On the target, a nucleotidyltransferase domain-containing protein from Synergistales, the surface covered by the binder is a largely greasy patch with charged edges. One wall is the exposed face of a helix near the start of the chain, where leucine and isoleucine side chains lie among an arginine, aspartates and a lysine. Beside it runs a strand close to the end of the chain, offering valines, a leucine, a tyrosine and a glutamate. Short pieces of loop, another strand and another helix complete the site.

The binder is a nanobody, a single antibody domain that reaches its target mainly through three loops, CDR1, CDR2 and CDR3. Residues in both proteins are numbered sequentially along the chains shown here.

Target sequence: MRMDHTKDFLLDIRKAVDAVLKSGLDIEAIYLFGSYAYGEPNEASDIDLYVVLSDDSKSQIRAIDAMEKIGMEIFKSDVYNVEILAGFADDFLSRTSLPTIEKTISDKGVVLYERSA

Starting nanobody: EVQLVESGGGVVQPGGSLRLSCAASGSSIRLLVGAWYRQAPGKQRELVALIFARGNTQSADSVKGRFTISRVNAKDTVYLQMNSLRPEDTALYYCYMILLRGGEVNDYWGQGTLVTVSS

Computed backbone of the complex, before any changes:
Amino acid sequence: MRMDHTKDFLLDIRKAVDAVLKSGLDIEAIYLFGSYAYGEPNEASDIDLYVVLSDDSKSQIRAIDAMEKIGMEIFKSDVYNVEILAGFADDFLSRTSLPTIEKTISDKGVVLYERSA
Amino acid sequence: EVQLVESGGGVVQPGGSLRLSCAASGSSIRLLVGAWYRQAPGKQRELVALIFARGNTQSADSVKGRFTISRVNAKDTVYLQMNSLRPEDTALYYCYMILLRGGEVNDYWGQGTLVTVSS
């Protein structure tokens, strides 16, 4: 079943990234982290995504509300094993100076999407 | 419409090498993930290697050290360099891509290219 799960993994990634980009939020980047990025995933493993929001959107939405909105859009796409974190771009950067999940993502995470090519 | 065109399959002796190519047709596309799958007779299709937008790669344990996936930044082309080939690598190899085009993210499959490793 792990080979089937691996196949579902990329399909789930495709659906999740599409859902994030269609959410109406101002997305700077999407990172994959956790076991699917640098570990050994299994059937119980969630796909861990970190969504970097444009700083221009700070006045319009809080990061926690963005996370809830993204989670709902991914759920509507029939993807159920995705964990979402979100943060604004300069908050993401500032958190990499401490032993945070953002530091780990900066060091080992995988870019799935970024605004400019 | 986007189509993936694979090439590079063939028959090779154990220990030999092959290089597979997969090119995405179309304009205004961005490669988010490129991958190669394979399906041997009587087995399920399995992921062999993948490459992400910035060039990070992963590969199955069974091919680590022998297969290398790569891409060309100026083109939407993905390669699989297969070295030290073994009979168990015999399979139909499929290109797979996740592409961003026109604000939509979709996945695409090639038709497959056959690799046969036998003495």

In the starting model, CDR1 and CDR2 lay mostly over the strand and the upper end of the greasy patch. Phe52 of the nanobody sat against target residues Leu32, Val110 and Leu112, while Leu50 met Phe9 and Leu10. CDR3 ran along the helix, with Val105 and Asp107 close to target Arg14. Every structure and every binding effect described here was calculated; none was measured in a laboratory. Each design carried one substitution and was compared with its parent, the best design up to that point.

The first design carried p.Val105Ala in CDR3, and it was a far poorer predicted binder than the parent. Val105 had packed against target Arg14 and Asp18, and its backbone had hydrogen-bonded to Asp18. Ala105 kept the backbone bond and the contact with Asp18 but lost the one with Arg14. The smaller side chain probably left too little nonpolar surface here. The parent was kept.

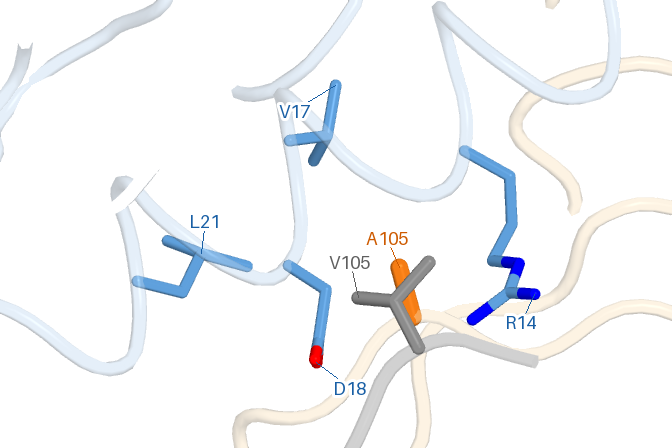
Close-up of p.Val105Ala, with the old side chain in gray, the new one in orange, and target residues Arg14, Val17, Asp18 and Leu21 in blue. Each close-up shows one of several predicted models, with close polar atoms joined by dashes; some don't hold up in repeat predictions, and the text doesn't count them.

In CDR1, p.Leu32Trp was tried next, and the predicted effect was strongly negative. The nanobody's Leu32 had only grazed target Val17 and Leu112. With Trp32, the modelling gave no dependable placement, so its new contacts cannot be described. A likely reason is bulk: tryptophan is much larger than leucine. The parent stood.

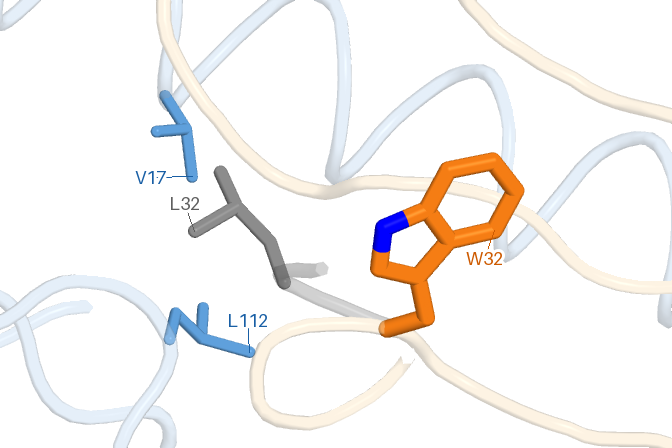
Close-up of p.Leu32Trp in the nanobody, with target residues Val17 and Leu112.

The substitution p.Gln58Tyr, in CDR2, also made a far poorer predicted binder. The side chain of Gln58 had hydrogen-bonded to the backbone of target Tyr36. Tyr58 could not be placed with confidence, so the fate of that bond is unclear. Tyrosine is bulkier than glutamine and lacks its amide group, and either difference may have mattered. The parent was unchanged.

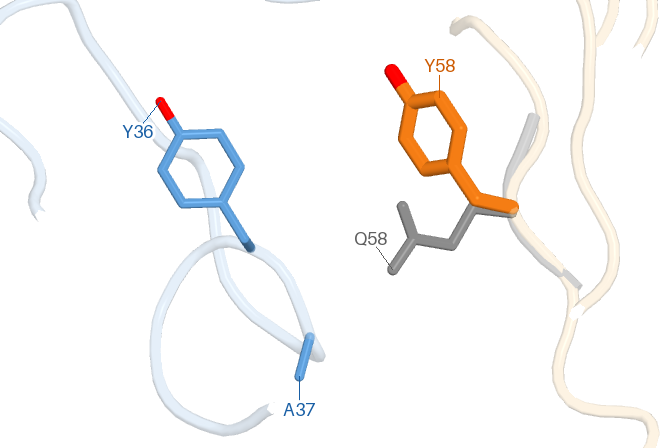
Close-up of p.Gln58Tyr, the variant laid onto the parent's pose, with target residues Tyr36 and Ala37.

Position 105 was then enlarged rather than trimmed, with p.Val105Ile. Again the design was predicted to bind far less well than the parent, which still had Val105 against Arg14 and Asp18 of the target. No trustworthy pose emerged for Ile105. Isoleucine is as greasy as valine but slightly larger, so, taken with the alanine result, this suggests that the site is sensitive to size in both directions.

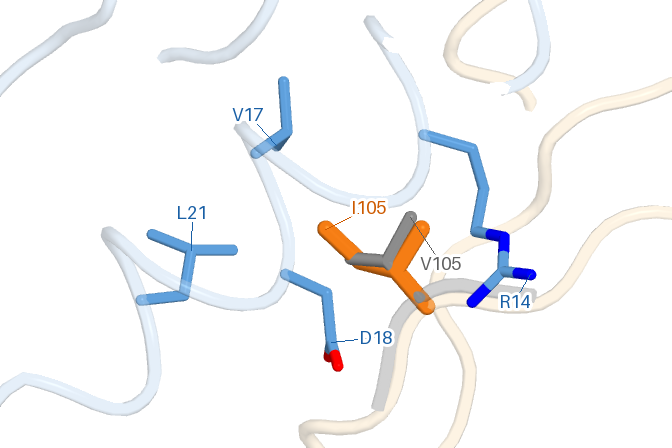
Close-up of p.Val105Ile, the variant laid onto the parent's pose, with target residues Arg14, Val17, Asp18 and Leu21.

A charge reversal in CDR2, p.Arg54Glu, left predicted binding about where it was. Arg54 had packed on target Val111 and formed a salt bridge with Glu114. Glu54 still lay on Val111 but gave up the salt bridge, and in CDR3 Ile98 gained a contact with target Leu10. Placing one acid near another would ordinarily be expected to cost something, and the contacts do not fully explain why the effect was neutral. With no gain, the parent kept Arg54.

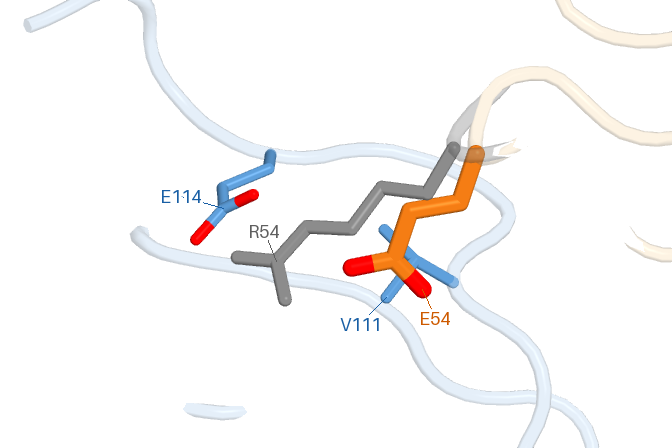
Close-up of p.Arg54Glu, with target residues Val111 and Glu114.

Back in CDR1, p.Leu32Phe was a far poorer predicted binder. The parent's leucine had made only light contact with target Val17 and Leu112, and the model could not settle where Phe32 belonged. Phenylalanine is smaller than tryptophan but still larger than leucine and flat, so a poor fit of aromatic bulk remains a reasonable inference. Leu32 stayed.

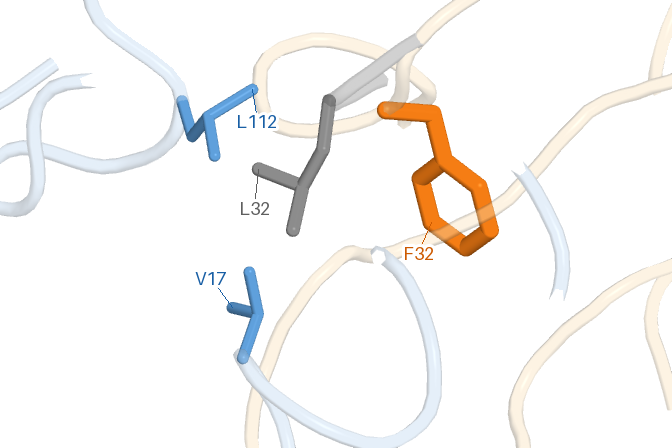
Close-up of p.Leu32Phe in the nanobody, the variant laid onto the parent's pose, with target residues Val17 and Leu112.

With p.Phe52Leu, attention moved to the centre of CDR2, and predicted binding fell sharply. Phe52 had filled the space beside target Leu32, Val110 and Leu112. The replacement had no reliable pose. Leucine is nonpolar too, so greasiness alone was apparently not enough; the loss of the broad aromatic ring may be what counted. The parent retained Phe52.

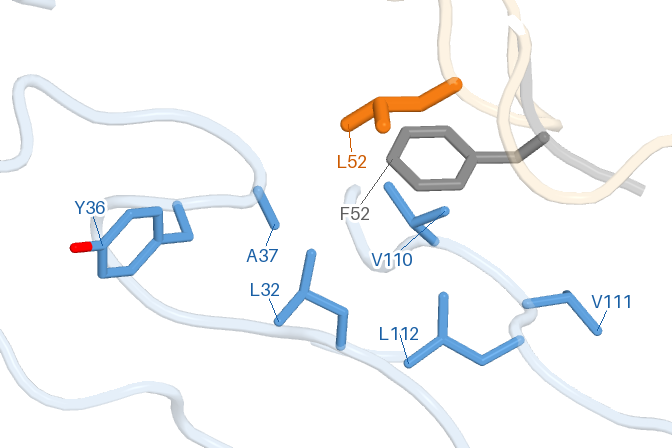
Close-up of p.Phe52Leu, with target residues Leu32, Tyr36, Ala37, Val110, Val111 and Leu112.

At the same position, p.Phe52Thr had a strongly negative predicted effect. Of the three target residues that Phe52 had touched, Thr52 kept only Val110, losing Leu32 and Leu112. Threonine is small and partly polar, a weak substitute for a large greasy ring on a surface of this kind. The parent was not replaced.

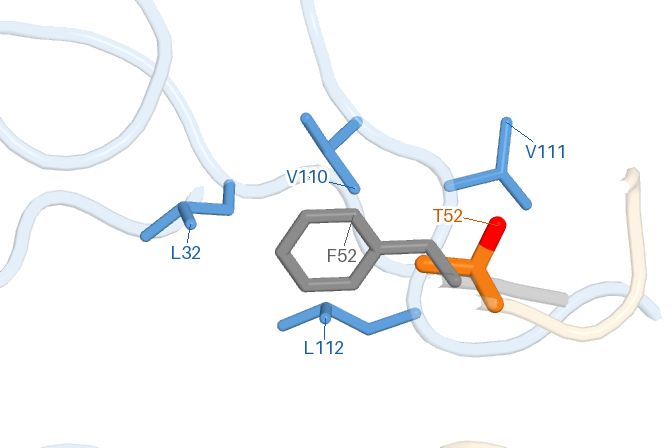
Close-up of p.Phe52Thr, with target residues Leu32, Val110, Val111 and Leu112.

In CDR3, p.Asp107Glu kept the negative charge but lengthened the side chain, and the result was a much poorer predicted binder. Asp107 had both packed against target Arg14 and formed a salt bridge with it. No confident position was found for Glu107. Since the charge was conserved, the extra length is the likeliest culprit. Asp107 was retained.

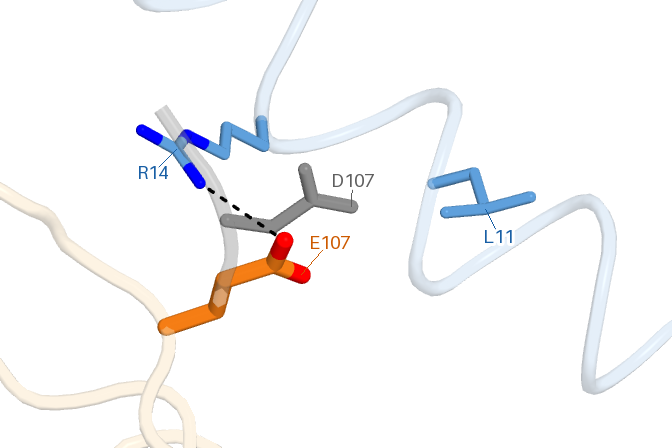
Close-up of p.Asp107Glu, with target residues Leu11 and Arg14.

The complementary change, p.Asp107Val, removed the charge, and it too was far worse than the parent in predicted binding. Valine cannot form a salt bridge with Arg14 as Asp107 had done, although the modelled placement of Val107 was too uncertain to show what replaced it. Losing an acid opposite a positively charged arginine is a plausible reason. The parent remained in place.

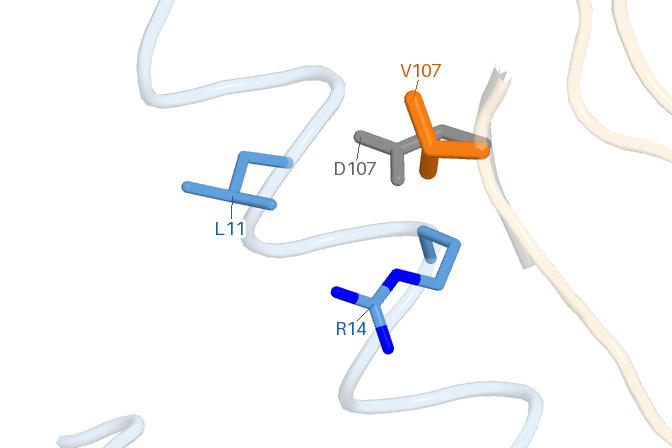
Close-up of p.Asp107Val, the variant laid onto the parent's pose, with target residues Leu11 and Arg14.

Another aromatic residue entered CDR1 with p.Leu32Tyr, and the design was again a far poorer predicted binder. As before, the leucine being replaced had made slight contact with target Val17 and Leu112, and the new side chain had no dependable pose. Tyrosine shares its ring and its bulk with phenylalanine, which fits the idea that this spot has little room for either. The parent held.

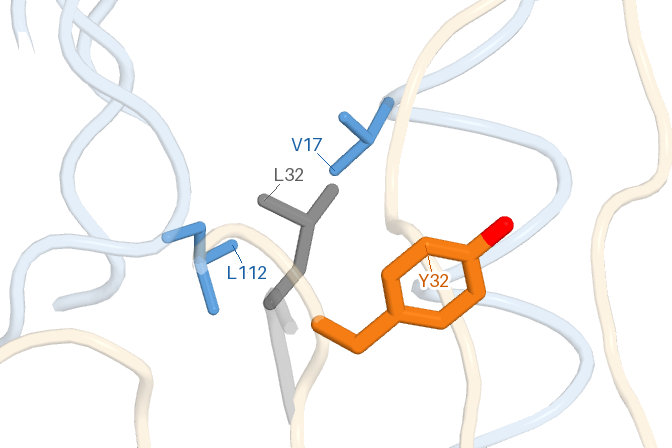
Close-up of p.Leu32Tyr in the nanobody, the variant laid onto the parent's pose, with target residues Val17 and Leu112.

The substitution p.Glu104Ser, in CDR3, gave a better predicted binder and became the new parent. Glu104 had skimmed target Asp18 and Lys22 without a firm contact. Ser104 formed a hydrogen bond with Lys22, and Ile98 additionally reached target Leu10. Removing a negative charge from the neighbourhood of Asp18 may also have helped, though the contacts cannot separate these contributions.

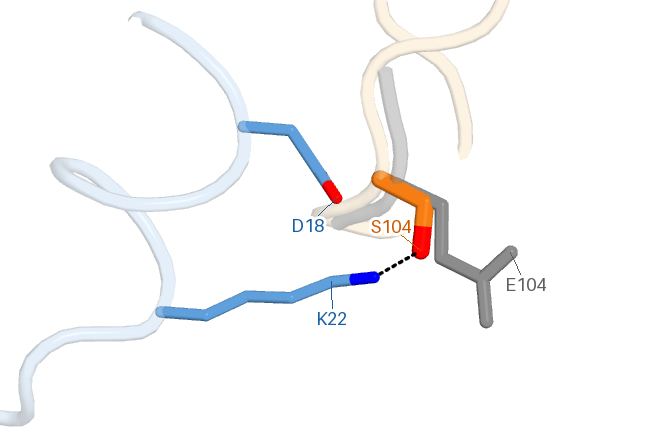
Close-up of p.Glu104Ser, with target residues Asp18 and Lys22.

On this new parent, p.Asn106Leu made no real difference to predicted binding. Both Asn106 and Leu106 touched target Arg14 only lightly. Around them, Val105 gained a backbone hydrogen bond to Arg14 and a contact with Val17, while Asn56 in CDR2 lost its contact with Val110. These shifts may have offset one another. The substitution was not carried forward.

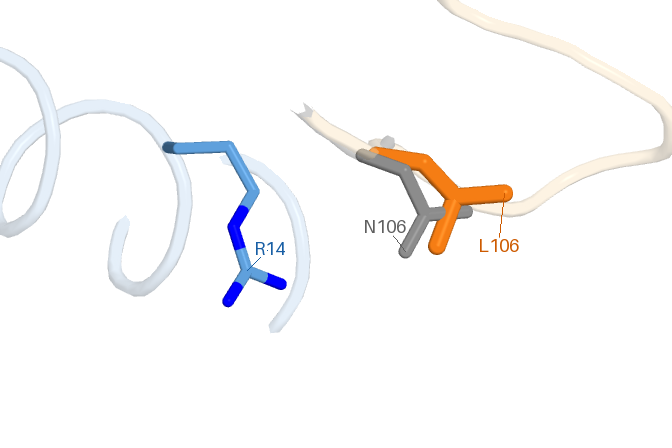
Close-up of p.Asn106Leu, with target residue Arg14.

Tyrosine was then placed at the centre of CDR2 by p.Phe52Tyr, and the predicted effect was strongly negative. The nanobody settled in a different pose, in which Tyr52 lay against target Tyr36 and Pro41 instead of the Leu32, Val110 and Leu112 that Phe52 had covered. The ring was preserved, so the added polar hydroxyl is the probable source of trouble in a greasy setting. Phe52 stayed in the parent.

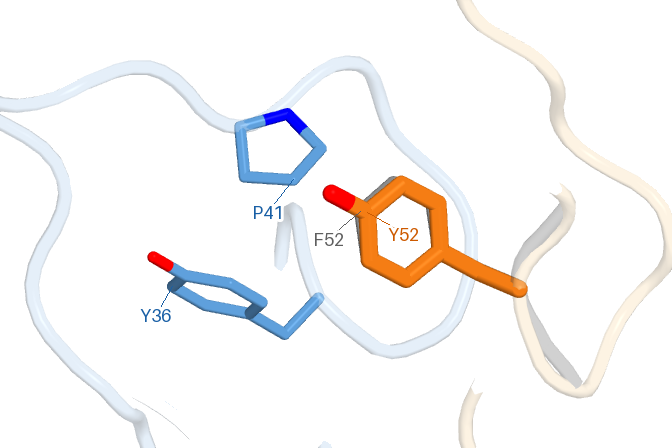
Close-up of p.Phe52Tyr, the old binder laid onto the new pose, with target residues Tyr36 and Pro41.

For p.Asn106Asp, predicted binding was again much the same as the parent's. Asp106, like Asn106, brushed target Arg14 and no more. An added negative charge near an arginine might have been expected to help, but no salt bridge appeared in the model. The contact was perhaps too slight for the side chain to matter. Asn106 was kept.

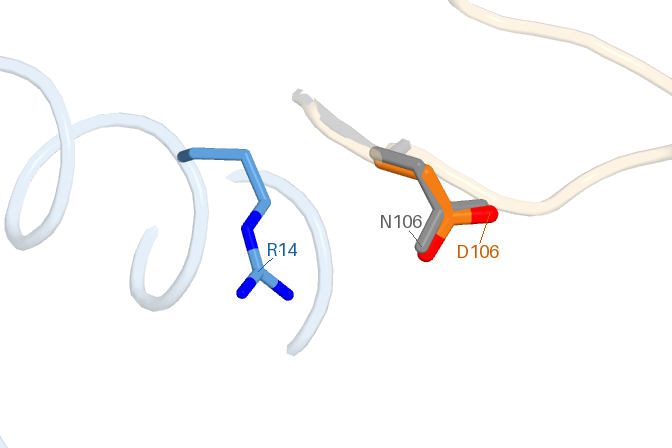
Close-up of p.Asn106Asp, with target residue Arg14.

The next design, p.Phe52Ile, was a far poorer predicted binder even though much of the contact survived. Ile52 still met target Val110 and Leu112 and added Met1, but it no longer reached Leu32. Nearby, the side chain of Gln58 exchanged its hydrogen bond to the backbone of Tyr36 for one to the backbone of Met1. A branched aliphatic chain evidently did not stand in for the aromatic ring in the model. The parent was unaltered.

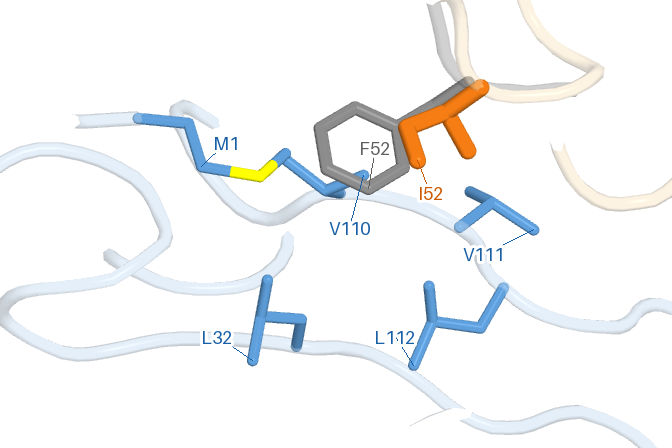
Close-up of p.Phe52Ile, with target residues Met1, Leu32, Val110, Val111 and Leu112.

One residue along in CDR2, p.Ala53Leu had a positive predicted effect and was carried forward as the parent. Ala53 had made only marginal contact with target Val111. Leu53 packed against Tyr113 and Glu114, so the gain plausibly came from a larger nonpolar side chain covering surface that alanine was too short to use.

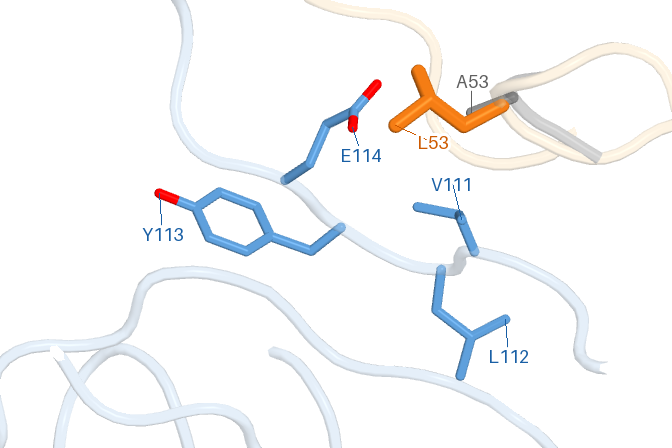
Close-up of p.Ala53Leu, with target residues Val111, Leu112, Tyr113 and Glu114.

That leucine was then exchanged for a polar residue, p.Leu53Asn, and the design was a poorer predicted binder, by a plain margin rather than a drastic one. Asn53 only skirted target Val111 and Glu114, where Leu53 had packed on Tyr113 and Glu114. Elsewhere, Arg30 lost a hydrogen bond to Ser116 and Gln58 lost its contact with Met3. Asparagine's polarity probably suited this spot less well. Leu53 was retained.

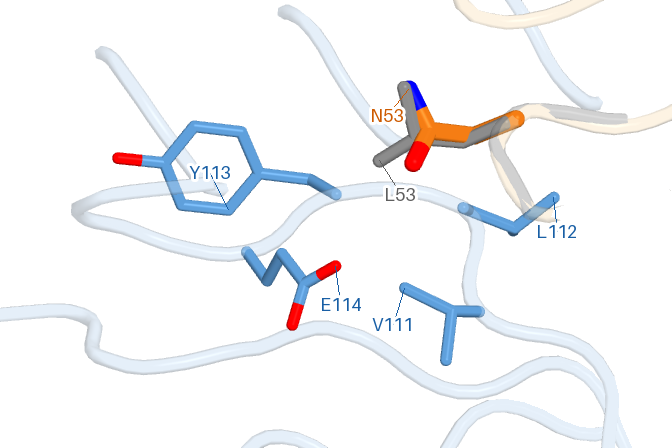
Close-up of p.Leu53Asn, with target residues Val111, Leu112, Tyr113 and Glu114.

The best design overall was therefore the starting nanobody with p.Glu104Ser and p.Ala53Leu together, and it was a far better predicted binder than the starting one.

Best nanobody: EVQLVESGGGVVQPGGSLRLSCAASGSSIRLLVGAWYRQAPGKQRELVALIFLRGNTQSADSVKGRFTISRVNAKDTVYLQMNSLRPEDTALYYCYMILLRGGSVNDYWGQGTLVTVSS

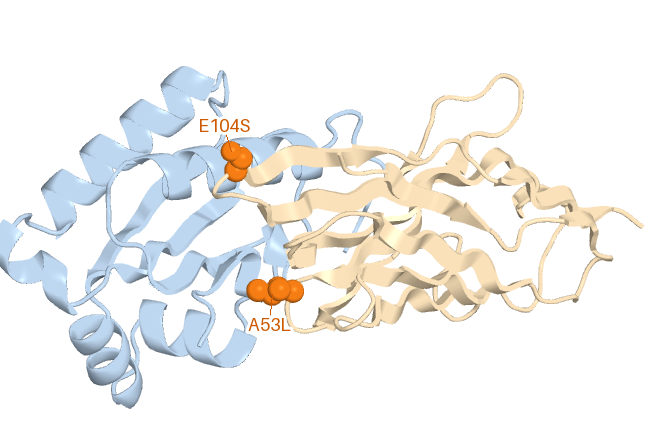
The whole complex, with the target in pale blue, the nanobody in pale orange, and the side chains that differ from the starting design, Ser104 and Leu53, as orange spheres.

For this target, the predictions favor a binder that keeps a few demanding positions intact. At position 52, they favor phenylalanine against target Leu32, Val110 and Leu112: aliphatic, small polar and hydroxyl-bearing replacements all fared far worse. At 105, they favor valine beside Arg14 and Asp18, neither trimmed nor enlarged. At 107, they favor aspartate facing Arg14, with both its charge and its short length preserved. Position 32 of the nanobody is best left as leucine, since all three larger aromatic residues were strongly disfavored, and glutamine is preferred to tyrosine at 58.

Improvement came at positions that had been making little contact. The predictions favor a sizeable nonpolar side chain at 53, where leucine surpassed both alanine and asparagine, and a small polar one at 104, where serine could bond to Lys22; that second lesson rests on a single substitution. Position 106 tolerated both leucine and aspartate without benefit. Position 54 tolerated a reversal of charge, though this was tested only before Leu53 was present. Val33, Leu50, Tyr96, Ile98 and Leu100 also supply nonpolar contacts in the best model, but none was varied, so their importance remains an assumption. What the predictions advise against is aromatic bulk at 32, polarity or lost aromaticity at 52, and any change of size at 105.